# A minibinder against a Dyadobacter DUF1579 protein

The binder covers a patch of the DUF1579 domain-containing protein from Dyadobacter made up of a short aromatic helical segment, a loop bearing tryptophan and histidine, and the C-terminal end of the chain shown. The binder itself is a helical protein of 80 residues. All structures and outcomes here are model predictions, and experiments might show something different.

Target sequence: MTLTWTTSLGGREYRIFRGKLIAGLFKTSVWKGDGYGELNGYMITFKPKGFWQSETIIFDIEGKRELGSITYKFWKQRAEIKYEGEIYHFRYTSWTHQSWEVTKDNDFANFKSTGFWKNKGDVYSEGLSGAVVLSAFYTHQHFTRINASAAV

Starting binder: DEEERTLSAFESLLDNSSDDEIRRVLAETGAVASFVYYSALRALENGDDGAWRSLRRRLKKYGVKERLLDMAAAEAAKDQ

At the start, binder helices 3 and 5 gather around target Phe74 and Trp75. Helices 1 and 2 and the loop after them meet target Trp95, while binder Lys65 and Arg67 reach the target's C-terminus. Each round mutates the parent sequence, meaning the best binder so far.

## The C-terminus and the Trp75 site

In round 1, when arginine 67 to glutamine is applied, contact with the target should persist at about the same strength. Arg67, in helix 5, lies against target Val152 and hydrogen bonds to its backbone, whereas the shorter, neutral glutamine makes no lasting contact. The arginine's interactions therefore seem dispensable. The parent sequence is retained.

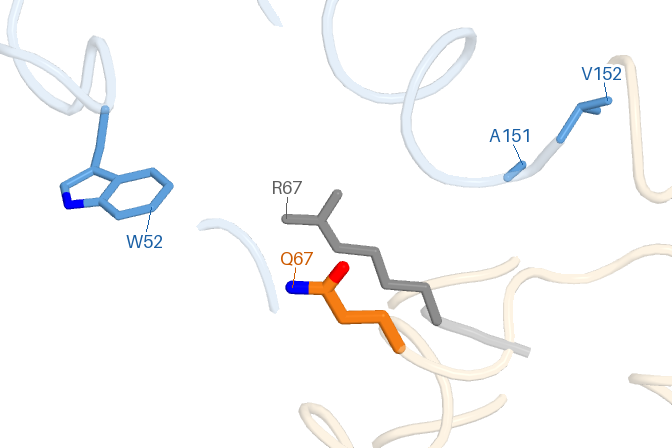
Arginine 67 to glutamine near target Ala151 and Val152, with the old side chain in gray, the new one in orange and target residues in blue. Here and below, any dashes link polar atoms that lie close in one sampled model; the text goes by what most predictions agree on, which may be fewer bonds.

Round 2 combines alanine 33 to leucine, tyrosine 38 to glutamine and methionine 71 to valine, and the predicted interaction loses a great deal of strength against the parent. Originally, Ala33 nestles against target Phe74 and Trp75, Tyr38 grazes target Lys76, and Met71 rests on Trp75. The variant cannot be placed reliably and is dropped. Leucine may crowd the aromatic rings, but the mutations cannot be judged separately.

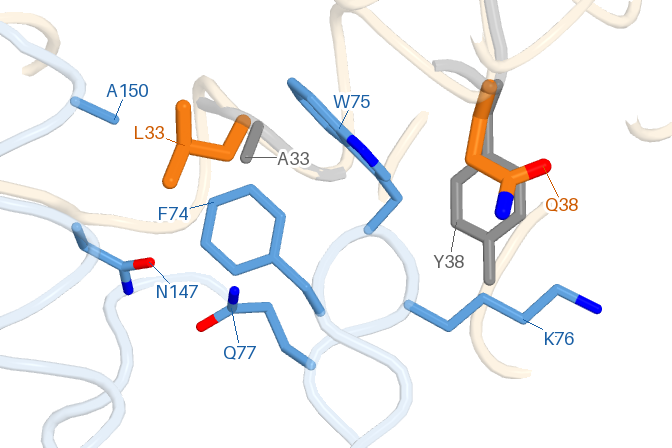
Alanine 33 to leucine and tyrosine 38 to glutamine, with target Phe74, Trp75 and Lys76.

In round 3, predicted affinity after alanine 33 to proline and methionine 71 to glutamate is improved. Both positions keep their partners, and the backbone of binder Gly30 gains a hydrogen bond to target His97. Proline can suit the first turn of a helix and offers a compact ring to the aromatics, while glutamate's methylenes can still lie on Trp75. Either could be responsible, and both enter the parent sequence.

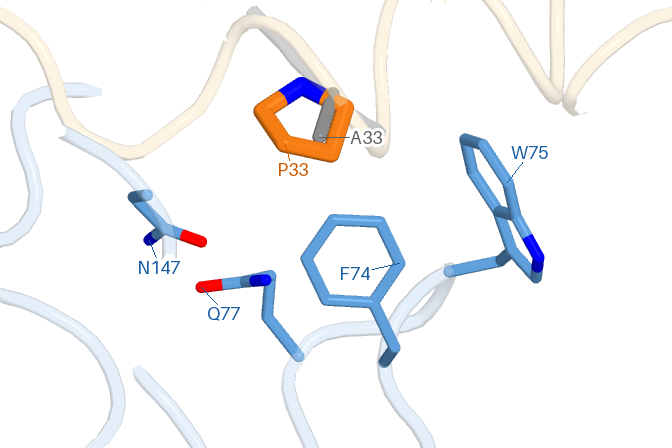
Alanine 33 to proline beside target Phe74 and Trp75.

If alanine 27 to leucine were made, as in round 4, binding would probably be much the same. Ala27, in helix 2, has no steady partner, and leucine reaches target Val152. This hydrophobic contact brings no evident benefit here, so the parent stands.

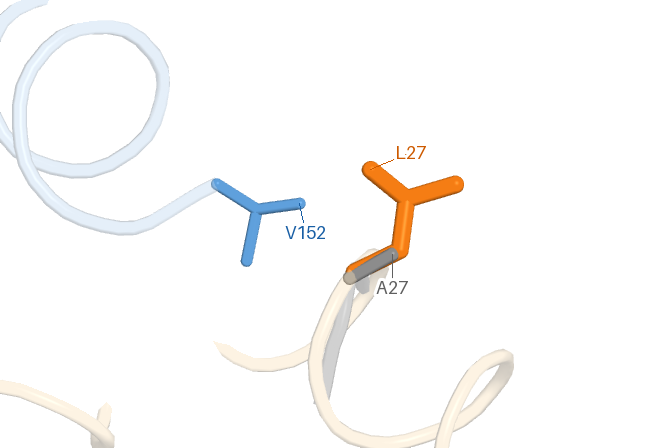
Alanine 27 to leucine beside target Val152.

When round 5 applies arginine 5 to glutamate and lysine 65 to histidine, contact with the target should weaken. Glu5 removes a like-charge pairing with target Arg91 but finds no partner. Lys65 lies along target Ala150 to Val152 and hydrogen bonds to the backbone there and at Ser149, whereas histidine only brushes the two alanines. Losing that grip plausibly outweighs a hydrogen bond gained between binder Thr29 and target Trp95. Neither mutation is kept.

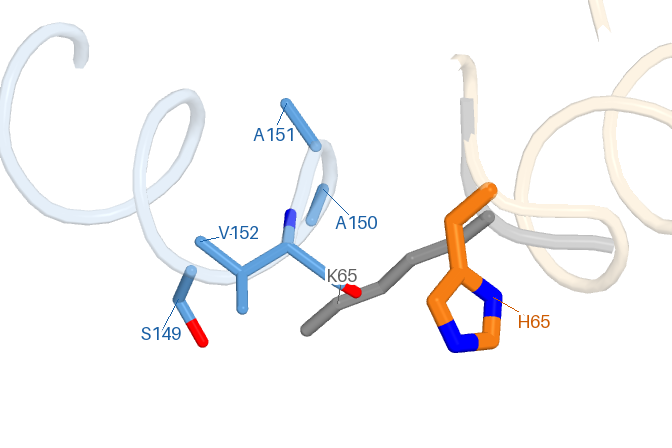
Lysine 65 to histidine along target Ser149, Ala150, Ala151 and Val152.

## Helix 3 and its surroundings

Round 6 brings glutamate 3 to arginine, alanine 31 to serine and glutamate 75 to glutamine, and the modelled interaction gains strength over the parent. Ser31 stays against target His97 and adds a hydrogen bond to the backbone of target Trp95. Binder Thr29 now leans on Trp95, although Gly30 loses its bond to His97. Position 3 remains out of contact, and binder Gln75 rests on target Trp75 as the glutamate does. The gain belongs to the set, and all three carry forward.

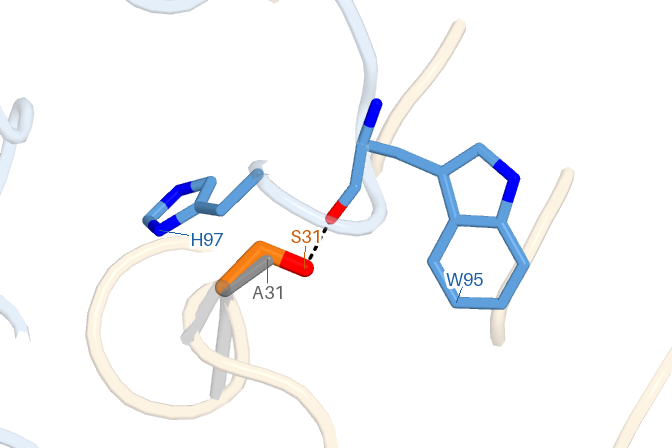
Alanine 31 to serine with target Trp95 and His97.

In round 7, predicted affinity after tyrosine 37 to methionine is reduced. Both side chains reach from helix 3 to target Trp75, so the contacts alone do not explain the loss. A rigid aromatic ring may support the indole better than a flexible chain does. Tyr37 stays.

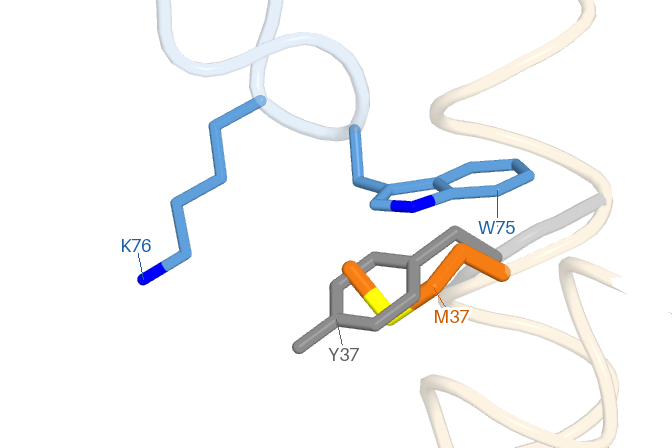
Tyrosine 37 to methionine beside target Trp75 and Lys76.

If lysine 65 to serine and leucine 68 to tyrosine were made, as in round 8, binding would probably be compromised. Serine gives up the lysine's hold on the target's C-terminus. Tyr68 keeps leucine's contacts with target Phe74 and Trp75 but trades Ala151 for Ala150, and binder Ser34 gains a backbone-to-backbone hydrogen bond with Trp75. The shortened residue 65 is a likely cause, though the bulkier tyrosine may contribute. The pair is discarded.

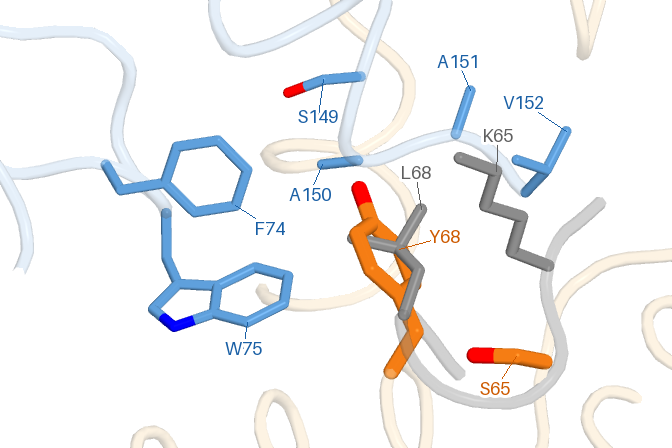
Leucine 68 to tyrosine and lysine 65 to serine, with target Phe74, Trp75 and Ser149 to Val152.

When proline 33 to tyrosine is applied in round 9, contact with the target should weaken sharply. Proline fits against target Phe74 and Trp75, while the tyrosine variant has no dependable bound structure. Since alanine also fits and leucine belongs to another poor variant, the space probably admits only small residues. Pro33 remains.

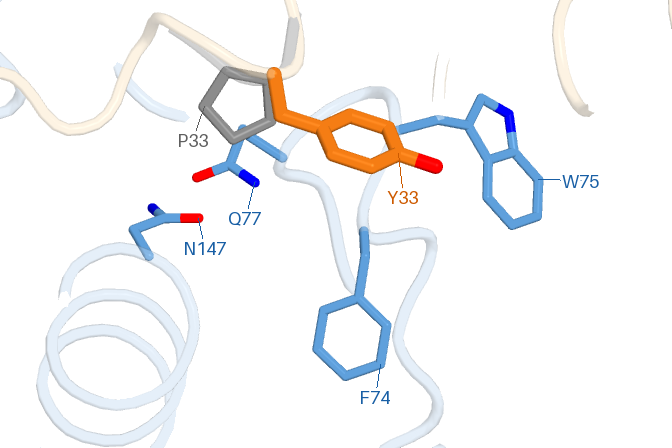
Proline 33 to tyrosine with target Phe74, Trp75, Gln77 and Asn147.

## The Trp95 loop and helices 1 and 2

Round 10 pairs alanine 27 to leucine with serine 31 to glycine, and the computed interaction gains strength over the parent. Position 27 touches target Val152 before and after. Glycine gives up serine's hydrogen bond and only skims target Trp95 and His97. Binder Thr29 comes off Trp95, but Gly30 recovers its bond to His97. Leucine's neutral result in round 4 points toward the glycine, although that was a different parent. Both are adopted.

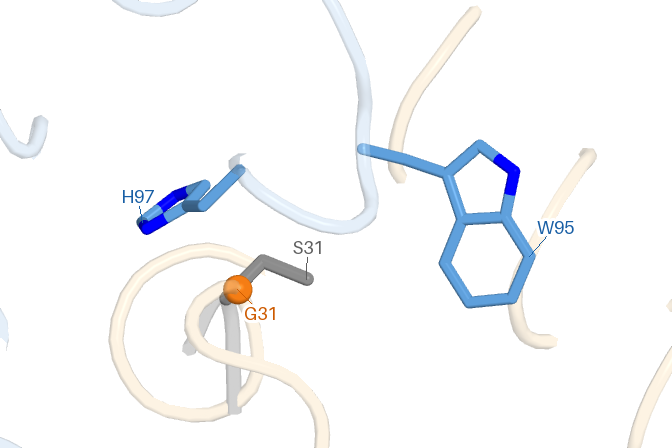
Serine 31 to glycine with target Trp95 and His97.

In round 11, predicted affinity after glycine 31 to alanine is reduced. Either residue makes only glancing contact with target Trp95 and His97. This single mutation shows that glycine itself matters in this parent, perhaps because its backbone freedom helps the binder turn into helix 3. Gly31 is kept.

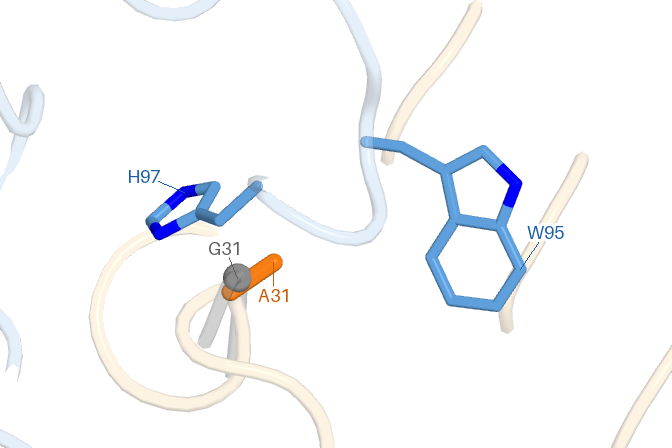
Glycine 31 to alanine with target Trp95 and His97.

If arginine 5 to glutamate and alanine 76 to valine were made, as in round 12, binding would probably be severely compromised. Glu5 again removes the like charge near target Arg91 without pairing with it, position 76 stays clear of the target, and binder Thr29 gains contact with target Trp95 and Thr96. None of this explains the drop. Valine is a poorer helix former than alanine and might unsettle helix 5, but Glu5 could also be at fault. The parent is unchanged.

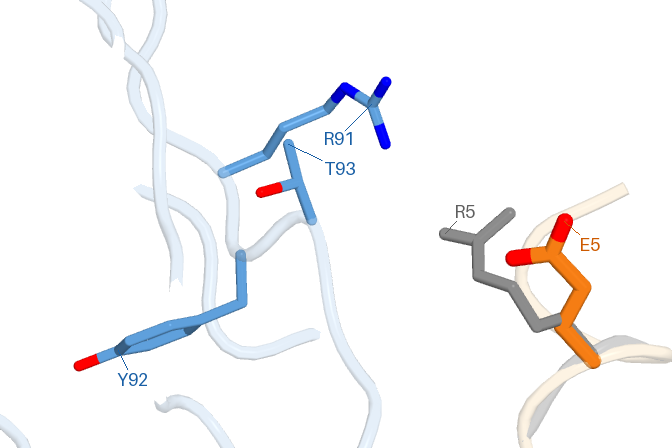
Arginine 5 to glutamate near target Arg91, Tyr92 and Thr93.

When round 13 applies leucine 26 to valine, contact with the target should weaken greatly. Leu26 has only a marginal contact with target Val152, and valine has none that lasts. That seems too little to account for the result, so the shorter, beta-branched side chain may disturb helix 2 or the binder's core. Leu26 stays.

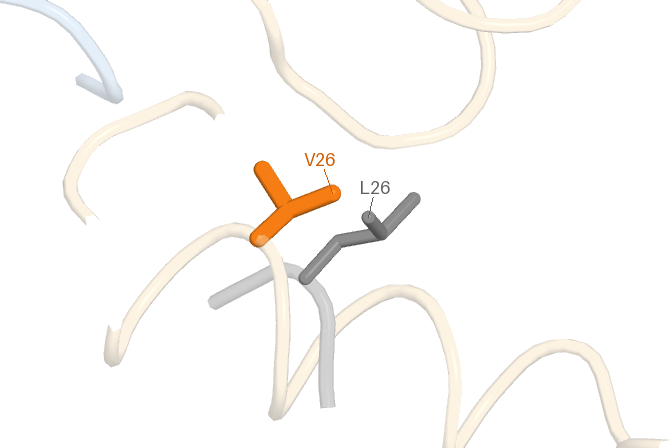
Leucine 26 to valine, with no target residue close enough to be drawn.

In round 14, the phenylalanine 10 to tyrosine variant is predicted to gain strength over the parent. The ring in helix 1 still meets target Trp95, and binder Thr29 settles against Trp95 and Thr96. The hydroxyl may suit a partly exposed position, though it forms no evident hydrogen bond to the target. The same Thr29 contacts appear in round 12, so they do not ensure a gain. Tyr10 joins the parent sequence.

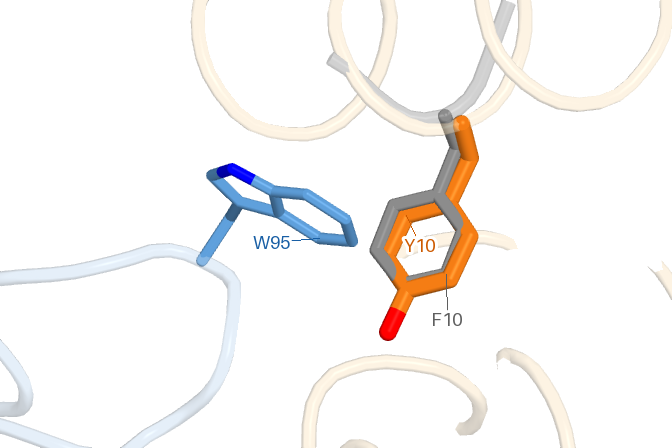
Phenylalanine 10 to tyrosine beside target Trp95.

## Across the three contact patches

In round 15, predicted affinity after arginine 5 to histidine, tyrosine 37 to leucine and glutamate 71 to isoleucine is much reduced. In the parent, Arg5 sits near target Arg91, and Tyr37 and Glu71 both touch target Trp75. The variant has no trustworthy placement and is dropped. Losing the aromatic ring at 37 fits round 7, though any of the mutations may contribute.

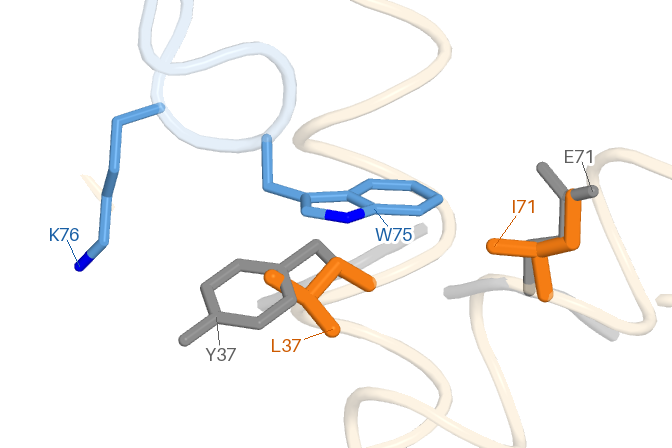
Tyrosine 37 to leucine and glutamate 71 to isoleucine, with target Trp75 and Lys76.

If glycine 31 to asparagine, tyrosine 37 to leucine and leucine 68 to proline were made, as in round 16, binding would probably be badly compromised. The mutations put a side chain beside the target's Trp95 loop and replace two partners of target Trp75, and no reliable complex emerges. Proline could also distort helix 5, but the causes cannot be separated. The parent stands.

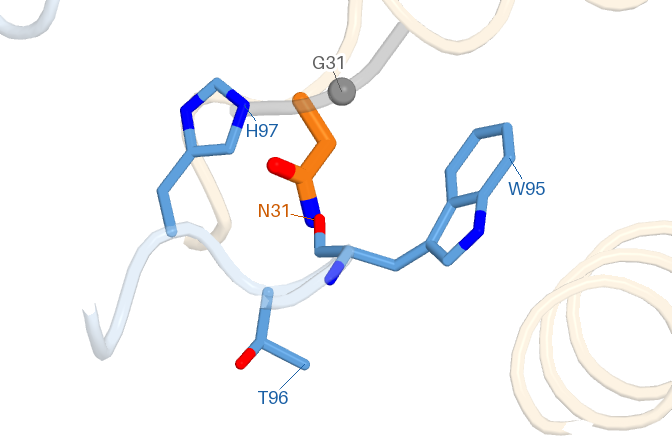
Glycine 31 to asparagine with target Trp95, Thr96 and His97.

When round 17 applies alanine 9 to threonine and lysine 65 to leucine, contact with the target should weaken drastically. In the parent, Ala9 sits against target Trp95 and Lys65 bonds to the C-terminal backbone, while the variant's position is uncertain. Threonine may crowd the indole, and leucine has no amine to donate hydrogen bonds. Neither is kept.

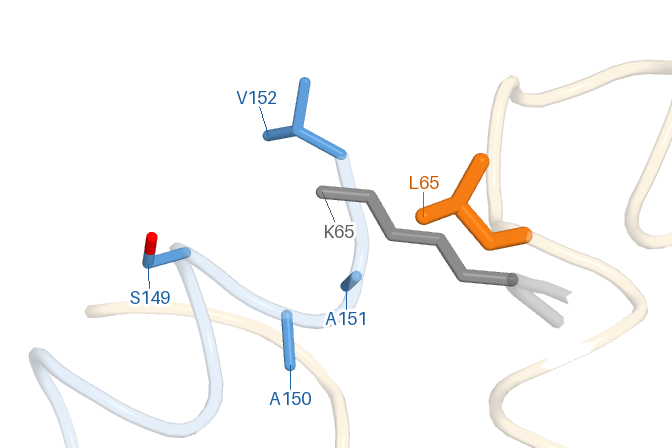
Lysine 65 to leucine along target Ser149 to Val152.

## What the target favors

The best design is the round 14 variant, predicted to bind far better than the start and with a confidently modelled interface. It carries Arg3, Tyr10, Leu27, Gly31, Pro33, Glu71 and Gln75, and its Glu2 forms a salt bridge with target Arg78.

Final binder: DERERTLSAYESLLDNSSDDEIRRVLLETGGVPSFVYYSALRALENGDDGAWRSLRRRLKKYGVKERLLDEAAAQAAKDQ

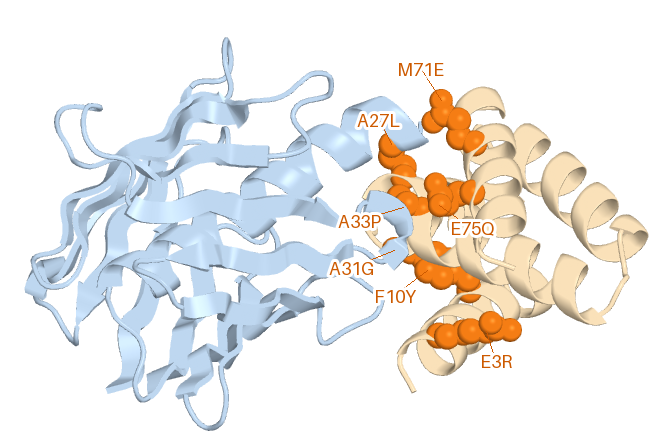
The whole final complex, with the target in pale blue, the binder in pale orange and side chains that differ from the start as orange spheres.

The predictions favor a binder that surrounds both of these target tryptophans. At Trp75 and its neighbor Phe74, they favor a compact residue such as proline at binder position 33 and an aromatic ring at 37, supported by Ser34, Leu68, Glu71, Ala72 and Gln75. At Trp95, they favor tyrosine at 10 alongside Ala9, Val25 and Thr29. Glycine is preferred at 31, next to the Gly30 backbone that bonds to target His97 and Asn147.

At the target's C-terminus, a long hydrogen bond donor at binder position 65 appears best. Every variant lacking this lysine fares worse in the models, although each carries another mutation too. Arg67 seems optional.

The predictions argue against bulk at 33, methionine at 37, alanine at 31, and valine at 26, even though that position hardly meets the target. Replacing Arg5 to relieve its like charge with target Arg91 brings no predicted gain in any combination tried.